# A minibinder against an FtsX extracellular domain-containing protein

The target, an FtsX extracellular domain-containing protein from Pirellulales, is represented by this sequence, which may be a single domain: MHVPRQFRLMTLLGTIAVAALAAGGARVWYEVKIAPQRADEAALAGREMRGVVARRSEASAWSGGGRRAVHLWFDEAVDFDAAASRLGELSAVASVQALGRQILPHAAAIQRGESDAVIDAWRRHPALREVLIDASVRGAPLGEVVELYDRDDLAMLQAALPGVKIVWMEVH

The starting design is a 69-residue minibinder: SNFKVLEALEPREADGLTIVKLEVYDKKEDTEIPARIYASKKKVAVAFKGNNDELKDYLKDYYEKEIKQ

Folding the sequences together gives this model.
């Protein structure tokens, strides 16, 4: 009760300033981390992009669930070149899953020294960090599950997409 | 089992195969695993990152019980 009036006012102003900084920080965090993810999900829900499925990653219970990244699955039926060249419209997509036959020809164009709209779009993407190459089966229906990609194919794709982790699904 | 299918997309026919895209939750590791099932009338193969015999058996059984008609 013996705190001077100036002290109580300064304490009140300090408390208000701290609260304002916390509110401003929370708003910036939402605008940087959450809003782009929700915008991408809304854009995908409002677009009927045949053969493309978007999904949030479910994290452990520790991390609070799957609000952190958008994963994009390219279907076999998709017009891959059209959809993939527009990946930049979905700024929060952190990983994509595509068949080798969809993406490797684009990497081969880069290896030949040609320009490529898909690779250029994926190189420029602000959030893309991982490409999962889906396995494919060739030859006999399932008697010969053939790896379509050797180490040179994977190295070629990795060279086309520096800074992006290339991950390969194994067939069992 | 230690696994739960979170999502299974509508089966598609391509190249003489039924193809099912899946998201599987690993209860033991508390992680999500993208997976595929490739099936013909004769055989079933599954695809996912790494090697895990338990997941392989789980997905083949899931196909036989939940998807195959």
């Amino acid at each position: 009760m013996h705190v001077p009036r100036q002290f109580r006012l300064m304490t009140l102003l300090g408390t208000i300033a701290v609260a304002a900084l916390a509110a401003g920080g929370a708003r910036v965090w939402y605008e940087v981390k959450i809003a782009p993810q929700r915008a991408d999900e809304a854009a995908l829900a409002g677009r009927e992009m045949r053969g493309v499925v978007a999904r949030r990653s479910e994290a452990s219970a520790w991390s609070g669930g799957g609000r952190r990244a958008v994963h994009l699955w390219f279907d076999e039926a998709v017009d891959f070149d059209a959809a993939a060249s527009r990946l930049g419209e979905l700024s929060a997509v952190a990983s994509v899953q595509a068949l080798g036959r969809q993406i490797l020809p684009h990497a081969a164009a880069i290896q030949r020294g040609e320009s490529d709209a898909v690779i250029d779009a994926w190189r420029r993407h602000p959030a893309l960090r991982e490409v999962l190459i889906d396995a494919s089966v060739r030859g006999a229906p399932l008697g010969e599950v053939v790896e379509l990609y050797d180490r040179d194919d994977l190295a070629m794709l990795q060279a086309a997409l520096p800074g992006v982790k290339i991950v390969w699904m194994e067939v069992h | 089992s230690n696994f739960k299918v979170l999502e299974a997309l509508e089966p598609r026919e391509a190249d003489g195969l039924t193809i099912v895209k899946l998201e599987v939750y690993d209860k033991k590791e508390d992680t999500e695993i993208p997976a595929r099932i490739y099936a013909s009338k004769k055989k079933v193969a599954v695809a996912f990152k790494g090697n895990n015999d338990e997941l392989k058996d789980y997905l083949k059984d899931y196909y036989e019980k939940e998807i195959k008609q």

The site is mostly β-strand, bordered by loops. On one side, the target's V53, R55 and W73 meet binder strands 1 and 3, and a nearby target loop carries S57 and E58. Binder strand 4 reaches from there to the target loop holding D134, A135 and V137. Binder strand 5 pairs, backbone to backbone, with the target's C-terminal strand, which ends at H172.

Every structure and every effect on binding described here is predicted by computation, not measured. Each trial changes the best design so far, called the template, and is compared with it.

## Binder strands 4 and 5 and the adjoining loop

Trial 1 makes the changes P34Q/A35Y/G50H, and predicted binding is reduced. In the template, binder P34 rests against target L132, binder A35 grazes target M169, and the backbone of binder G50 hydrogen-bonds to target H172. The variant cannot be placed reliably, so its contacts are unknown. Larger side chains might crowd the interface, but no single change can be blamed.

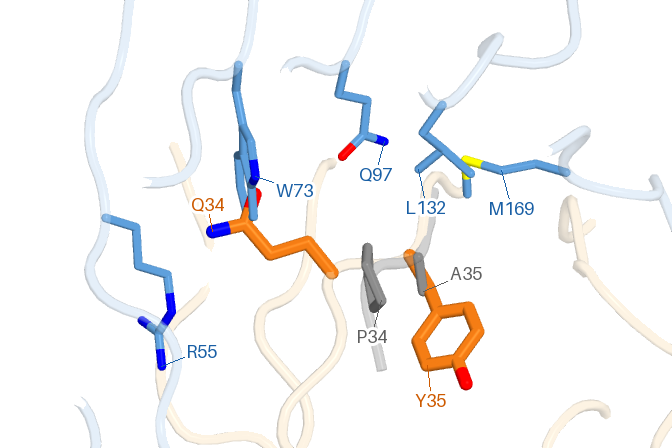
P34Q/A35Y laid onto the template's pose near target W73, L132 and M169, with old side chains in gray, new ones in orange and target residues in blue. In every panel, a dashed line is a polar contact in that particular model; the text follows the consensus of the predictions, so the two can differ.

With F48G, in trial 2, the modelled interaction gets weaker. Binder F48 sits in strand 5, where its backbone pairs with target E170 and its ring lies against target H172. Glycine could in principle keep the backbone bond, but it gives up the ring and makes a strand more flexible. Either could explain why no dependable binding mode emerges.

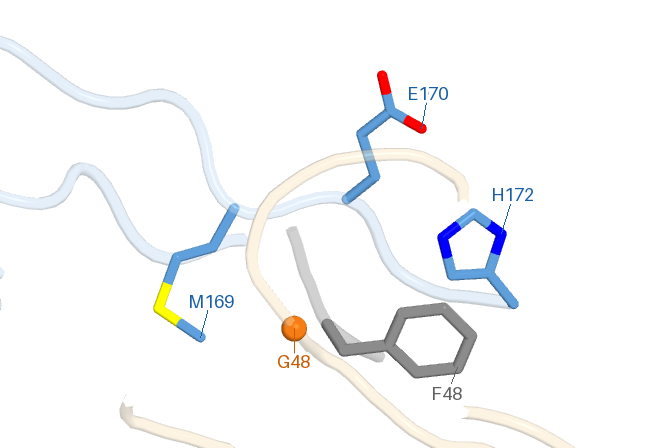
F48G beside target M169, E170 and H172.

Trial 3, R36A, leaves predicted binding essentially unchanged, and the template stays. The arginine in binder strand 4 forms a salt bridge with target D134, which alanine hardly reaches. Meanwhile binder K21 leaves target W73 and takes up a salt bridge with that same aspartate, which may compensate.

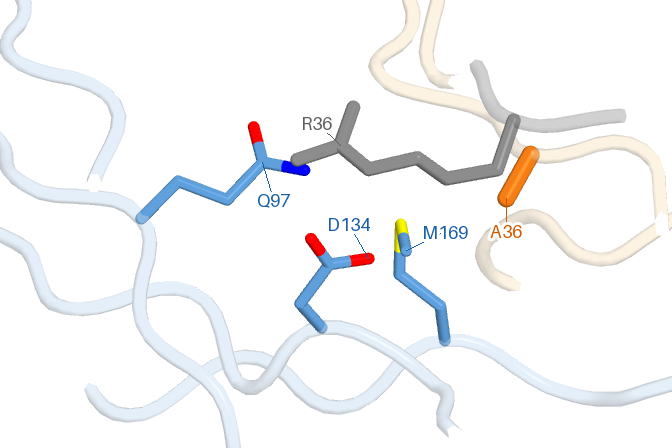
R36A with target Q97, D134 and M169.

Trial 4 is G50V, and predicted affinity is lower. Binder G50, in the loop after strand 5, meets target H172 through its backbone; with valine, the binder's position becomes uncertain. Glycine allows tight turns and close approaches that a branched side chain resists. Such a requirement would also fit trial 1, which puts histidine here.

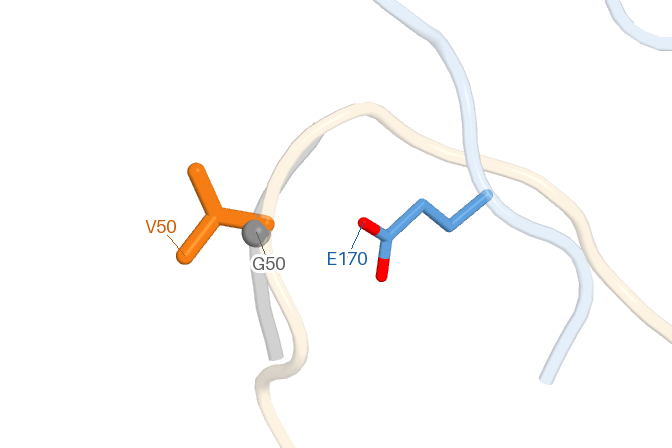
G50V near target E170.

In trial 5, F48A reduces predicted binding. Alanine restrains the backbone more than glycine does, yet this complex also fails to settle into a trustworthy arrangement. Flexibility alone is therefore an unlikely explanation for trial 2. Both variants lack the ring that covers target H172, and both lose a residue well suited to a β-strand.

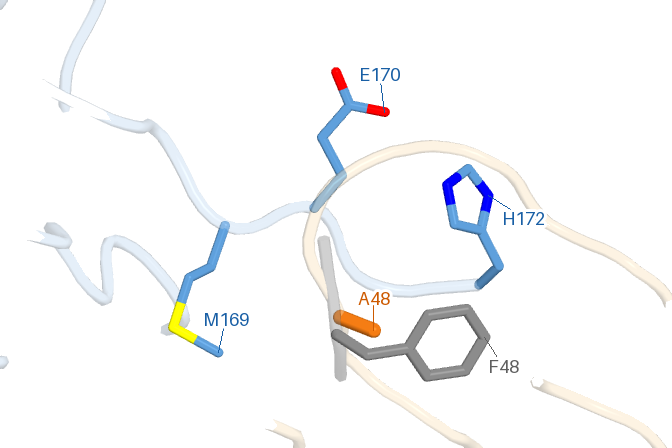
F48A alongside target M169, E170 and H172.

## Around target R55

Trial 6 introduces E23R, and predicted affinity is about the same, so the change is not kept. The glutamate in binder strand 3 lies against target R55 and W73. Arginine keeps only the R55 contact, bringing like charges together, and binder L6 loses its own contact with target R55. That a charge reversal is tolerated suggests the negative charge at binder position 23 contributes little here.

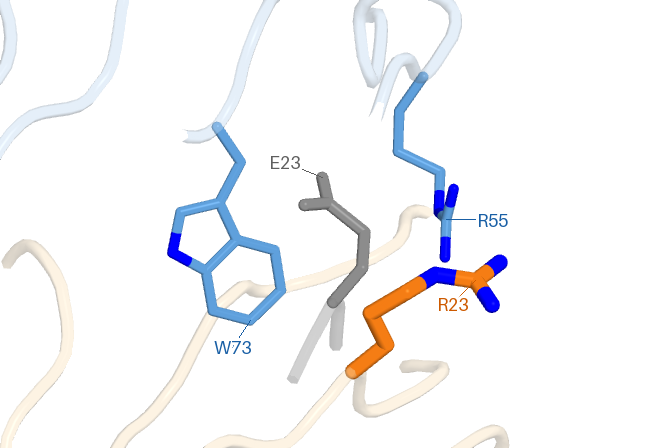
E23R with target R55 and W73.

E7F, in trial 7, weakens the modelled interaction. Binder E7, in strand 1, forms a salt bridge with target R55, which phenylalanine cannot do. The variant's placement is too doubtful to read new contacts from it. The likely lesson is that this glutamate is a more important charge partner for the target's arginine than binder E23 is.

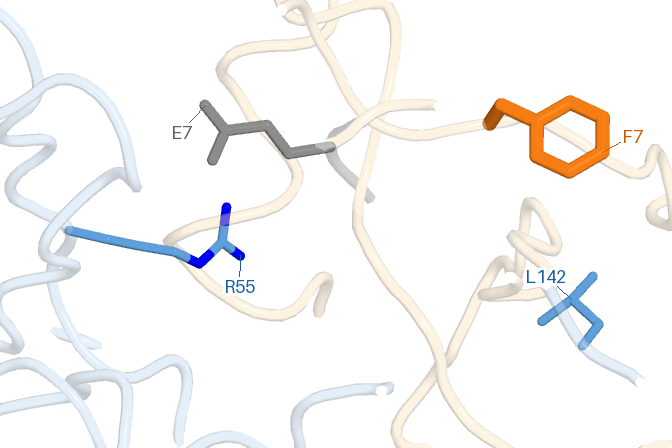
E7F laid onto the template's pose, with target R55 and L142.

## Target V171 and the loop around V137

Trial 8 makes the change A47F, and predicted binding is reduced. Binder A47 tucks its methyl group against target V171, between the binder residues that hydrogen-bond to the target's C-terminal strand. No convincing complex is obtained with phenylalanine. Probably the ring needs more room than the paired strands allow.

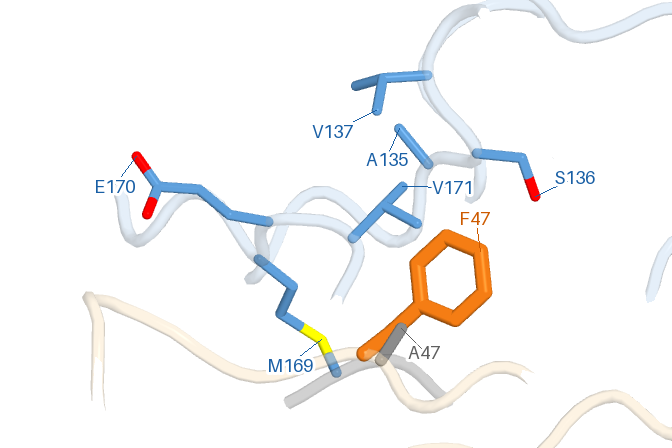
A47F among target A135, V137, M169 and V171.

With Y38F, trial 9 gives much higher predicted affinity, and this variant becomes the template. The tyrosine in binder strand 4 hydrogen-bonds to target D134 and the backbone of A135 while touching V137. Phenylalanine gives up those bonds and nestles against target A135, V137 and V145. Binder R36 and A47 also gain contact with target M169, although binder L6 loses target R55.

Only a hydroxyl has been removed. A buried hydroxyl must shed water and meet strict geometric demands, so its hydrogen bonds need not be a net gain. Without it, the ring seems free to sit better in a largely nonpolar patch.

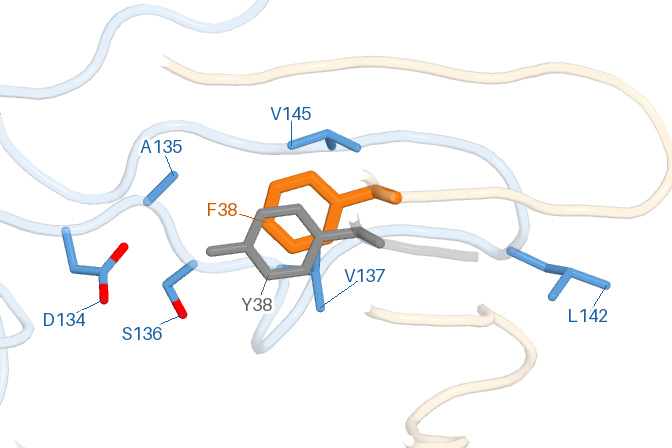
Y38F with target D134, A135, V137 and V145.

## The W73 face and the target's C-terminal strand

Trial 10 combines E23D/E32R/N51F, and the modelled interaction gets weaker. In the current template, binder E23 forms a salt bridge with target R55; the shorter aspartate touches target W73 instead. Binder E32 only skims target R56 and S57, whereas arginine hydrogen-bonds to target H71. Binder position 51 contacts target H172 with either side chain. Elsewhere, binder E7 adds packing against target R55, and binder G50 gains a backbone hydrogen bond to target E170. With gains as well as losses, the contacts do not clearly explain the result.

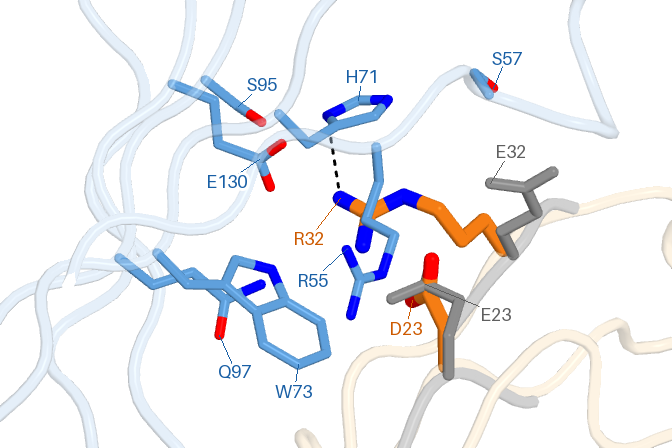
E23D/E32R with target R55, S57, H71 and W73.

For K43T/A45L/F48V, in trial 11, predicted affinity is far lower. In the template, binder K43 brushes target G143 and E144, binder A45 sits against target V145, and binder F48 covers target H172. The variant has no well-defined position on the target. Losing the F48 ring is a plausible cause, given trials 2 and 5, but leucine might also crowd target V145, and the effects cannot be separated.

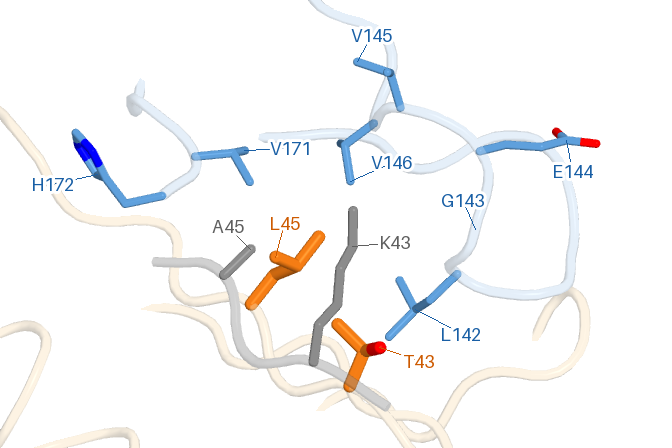
K43T/A45L near target G143, E144, V145 and V171.

Trial 12, L9V/A47Q/K56R, sharply reduces predicted binding. Beforehand, binder L9 touches target W73, binder A47 fits against target M169 and V171, and K56 in the binder's helix lies on target H172. Afterward the complex is too uncertain to interpret. Glutamine brings a longer, polar side chain into a snug nonpolar spot, so it is a suspect in light of trial 8, though the other changes may contribute.

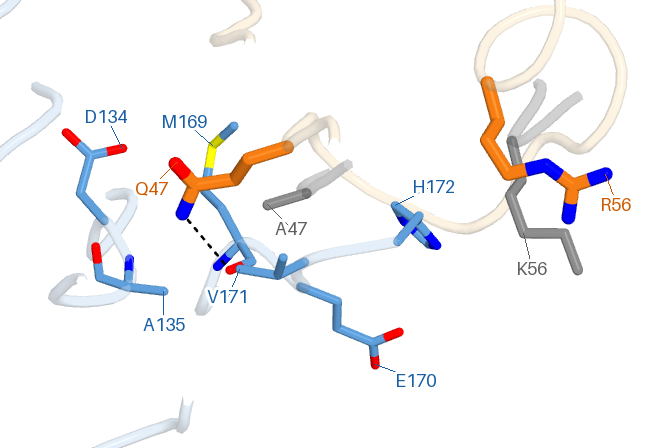
A47Q/K56R with target M169, V171 and H172.

## The flanks near target S57 and V167

Trial 13 shortens an acidic side chain with E32D, and predicted binding is roughly unchanged. Where the glutamate in binder strand 4 makes only glancing contact, aspartate sits against target S57 and E58, hydrogen-bonding to the serine and to the E58 backbone. Binder L6 also reaches target E58. These polar bonds may do little more than replace bonds to water. The template stays as it is.

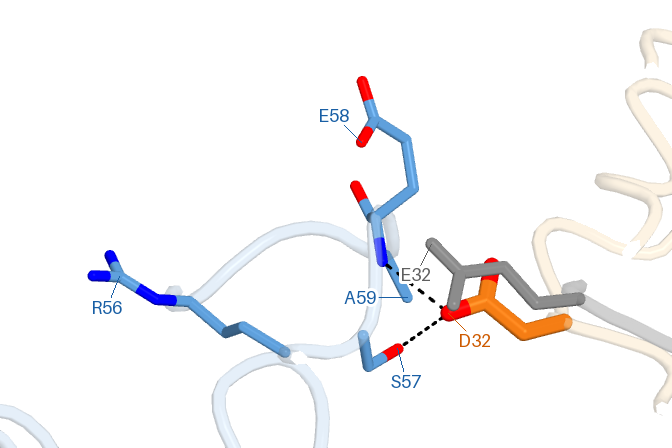
E32D beside target R56, S57, E58 and A59.

In trial 14, K49F lowers predicted affinity. Binder K49, just past strand 5, touches target V167 and lies near the like charge of target K165. Phenylalanine removes that repulsion and reaches target Q97, L132, I133, V167, W168 and M169, which looks attractive locally. However, binder L9 loses target W73 and binder P34 loses target L132, while binder K21 gains a salt bridge with target E76. Accommodating the ring may disturb the fit elsewhere.

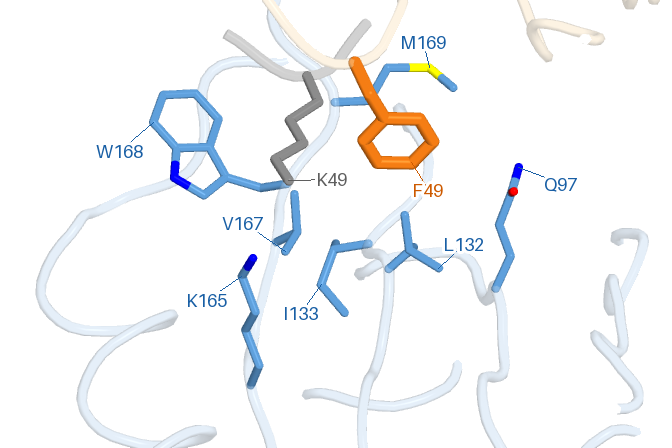
K49F among target Q97, L132, K165, V167, W168 and M169.

Trial 15 brings together E23F/E32D/K49R, and predicted binding is greatly improved; all three changes pass into the template. Binder F23 trades the glutamate's salt bridge for packing across target V53, R55, H71 and W73, a surface whose rings and flat guanidinium group suit an aromatic partner. Binder D32 repeats its hydrogen bonds to target S57 and E58. Binder R49 only grazes the region around target V167, without the lysine's close approach to target K165. Binder L6 gains target R55 and E58, and binder Y25 also meets target E58, while binder L9 loses target W73 and binder R36 loses target M169.

Because E32D alone makes little difference, the new ring is an appealing explanation. Still, neither E23F nor K49R is tested alone, and the changes may work together.

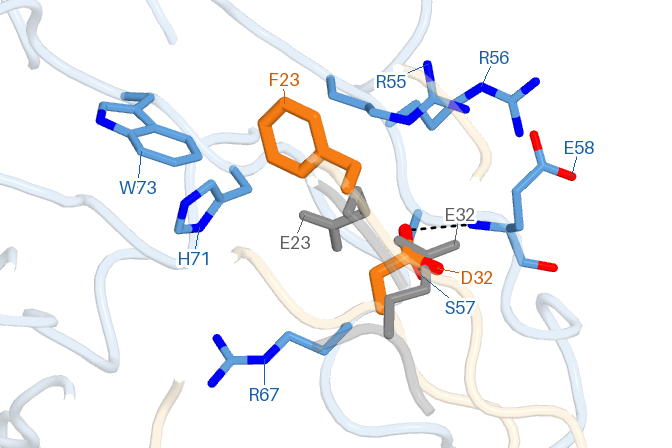
E23F/E32D with target R55, S57, E58, H71 and W73.

## The patch of target A135, V137 and V145

Trial 16 is F38L, and the modelled interaction gets much weaker, so the template keeps phenylalanine. The ring spans target A135, V137 and V145, whereas leucine retains only V137; binder S40 also loses contact with target L142. Taken with trial 9, this suggests that being nonpolar is not enough. The patch appears to need the reach and flat shape of a ring, preferably without tyrosine's hydroxyl.

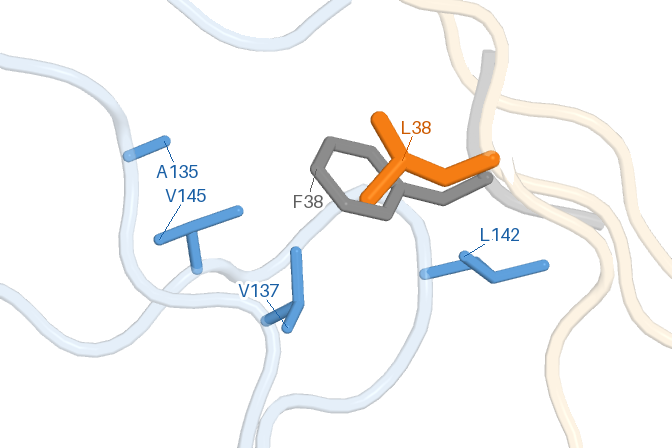
F38L with target A135, V137, L142 and V145.

## The interface as a whole

The best design overall comes from trial 15 and carries E23F/E32D/Y38F/K49R. Its predicted affinity is far higher than the starting design's, and its interface is modelled with confidence.

Its sequence is: SNFKVLEALEPREADGLTIVKLFVYDKKEDTDIPARIFASKKKVAVAFRGNNDELKDYLKDYYEKEIKQ

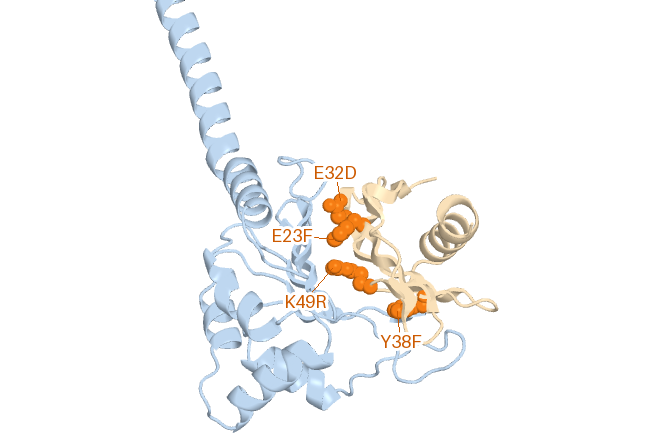
The final complex, with the target in pale blue, the binder in pale orange and the side chains that differ from the start as orange spheres.

The predictions favor a binder that pairs with the target's C-terminal strand, using the backbones of binder V46 and F48 against target H172 and E170. Around that pairing, they favor a small side chain at binder position 47, an aromatic ring at 48 and glycine at 50. Added bulk at 47 or 50 and loss of the ring at 48 are best avoided.

The clearest preference is for phenylalanine at binder position 38, over both tyrosine and leucine, against target A135, V137 and V145. Across the site, the predictions favor keeping binder E7 as the acidic partner of target R55. They also favor, as a set, binder F23 on the target's H71 and W73 face, binder D32 at the target's S57 loop, and arginine at binder position 49.

Extra contacts alone are a poor guide: phenylalanine at binder position 49 touches more of the target yet lowers predicted affinity, and the salt bridge from binder R36 appears replaceable in the starting design. As modelled, this target wants undisturbed strand pairing, an acid beside its R55, and aromatic rings where they fit without disrupting the rest of the interface.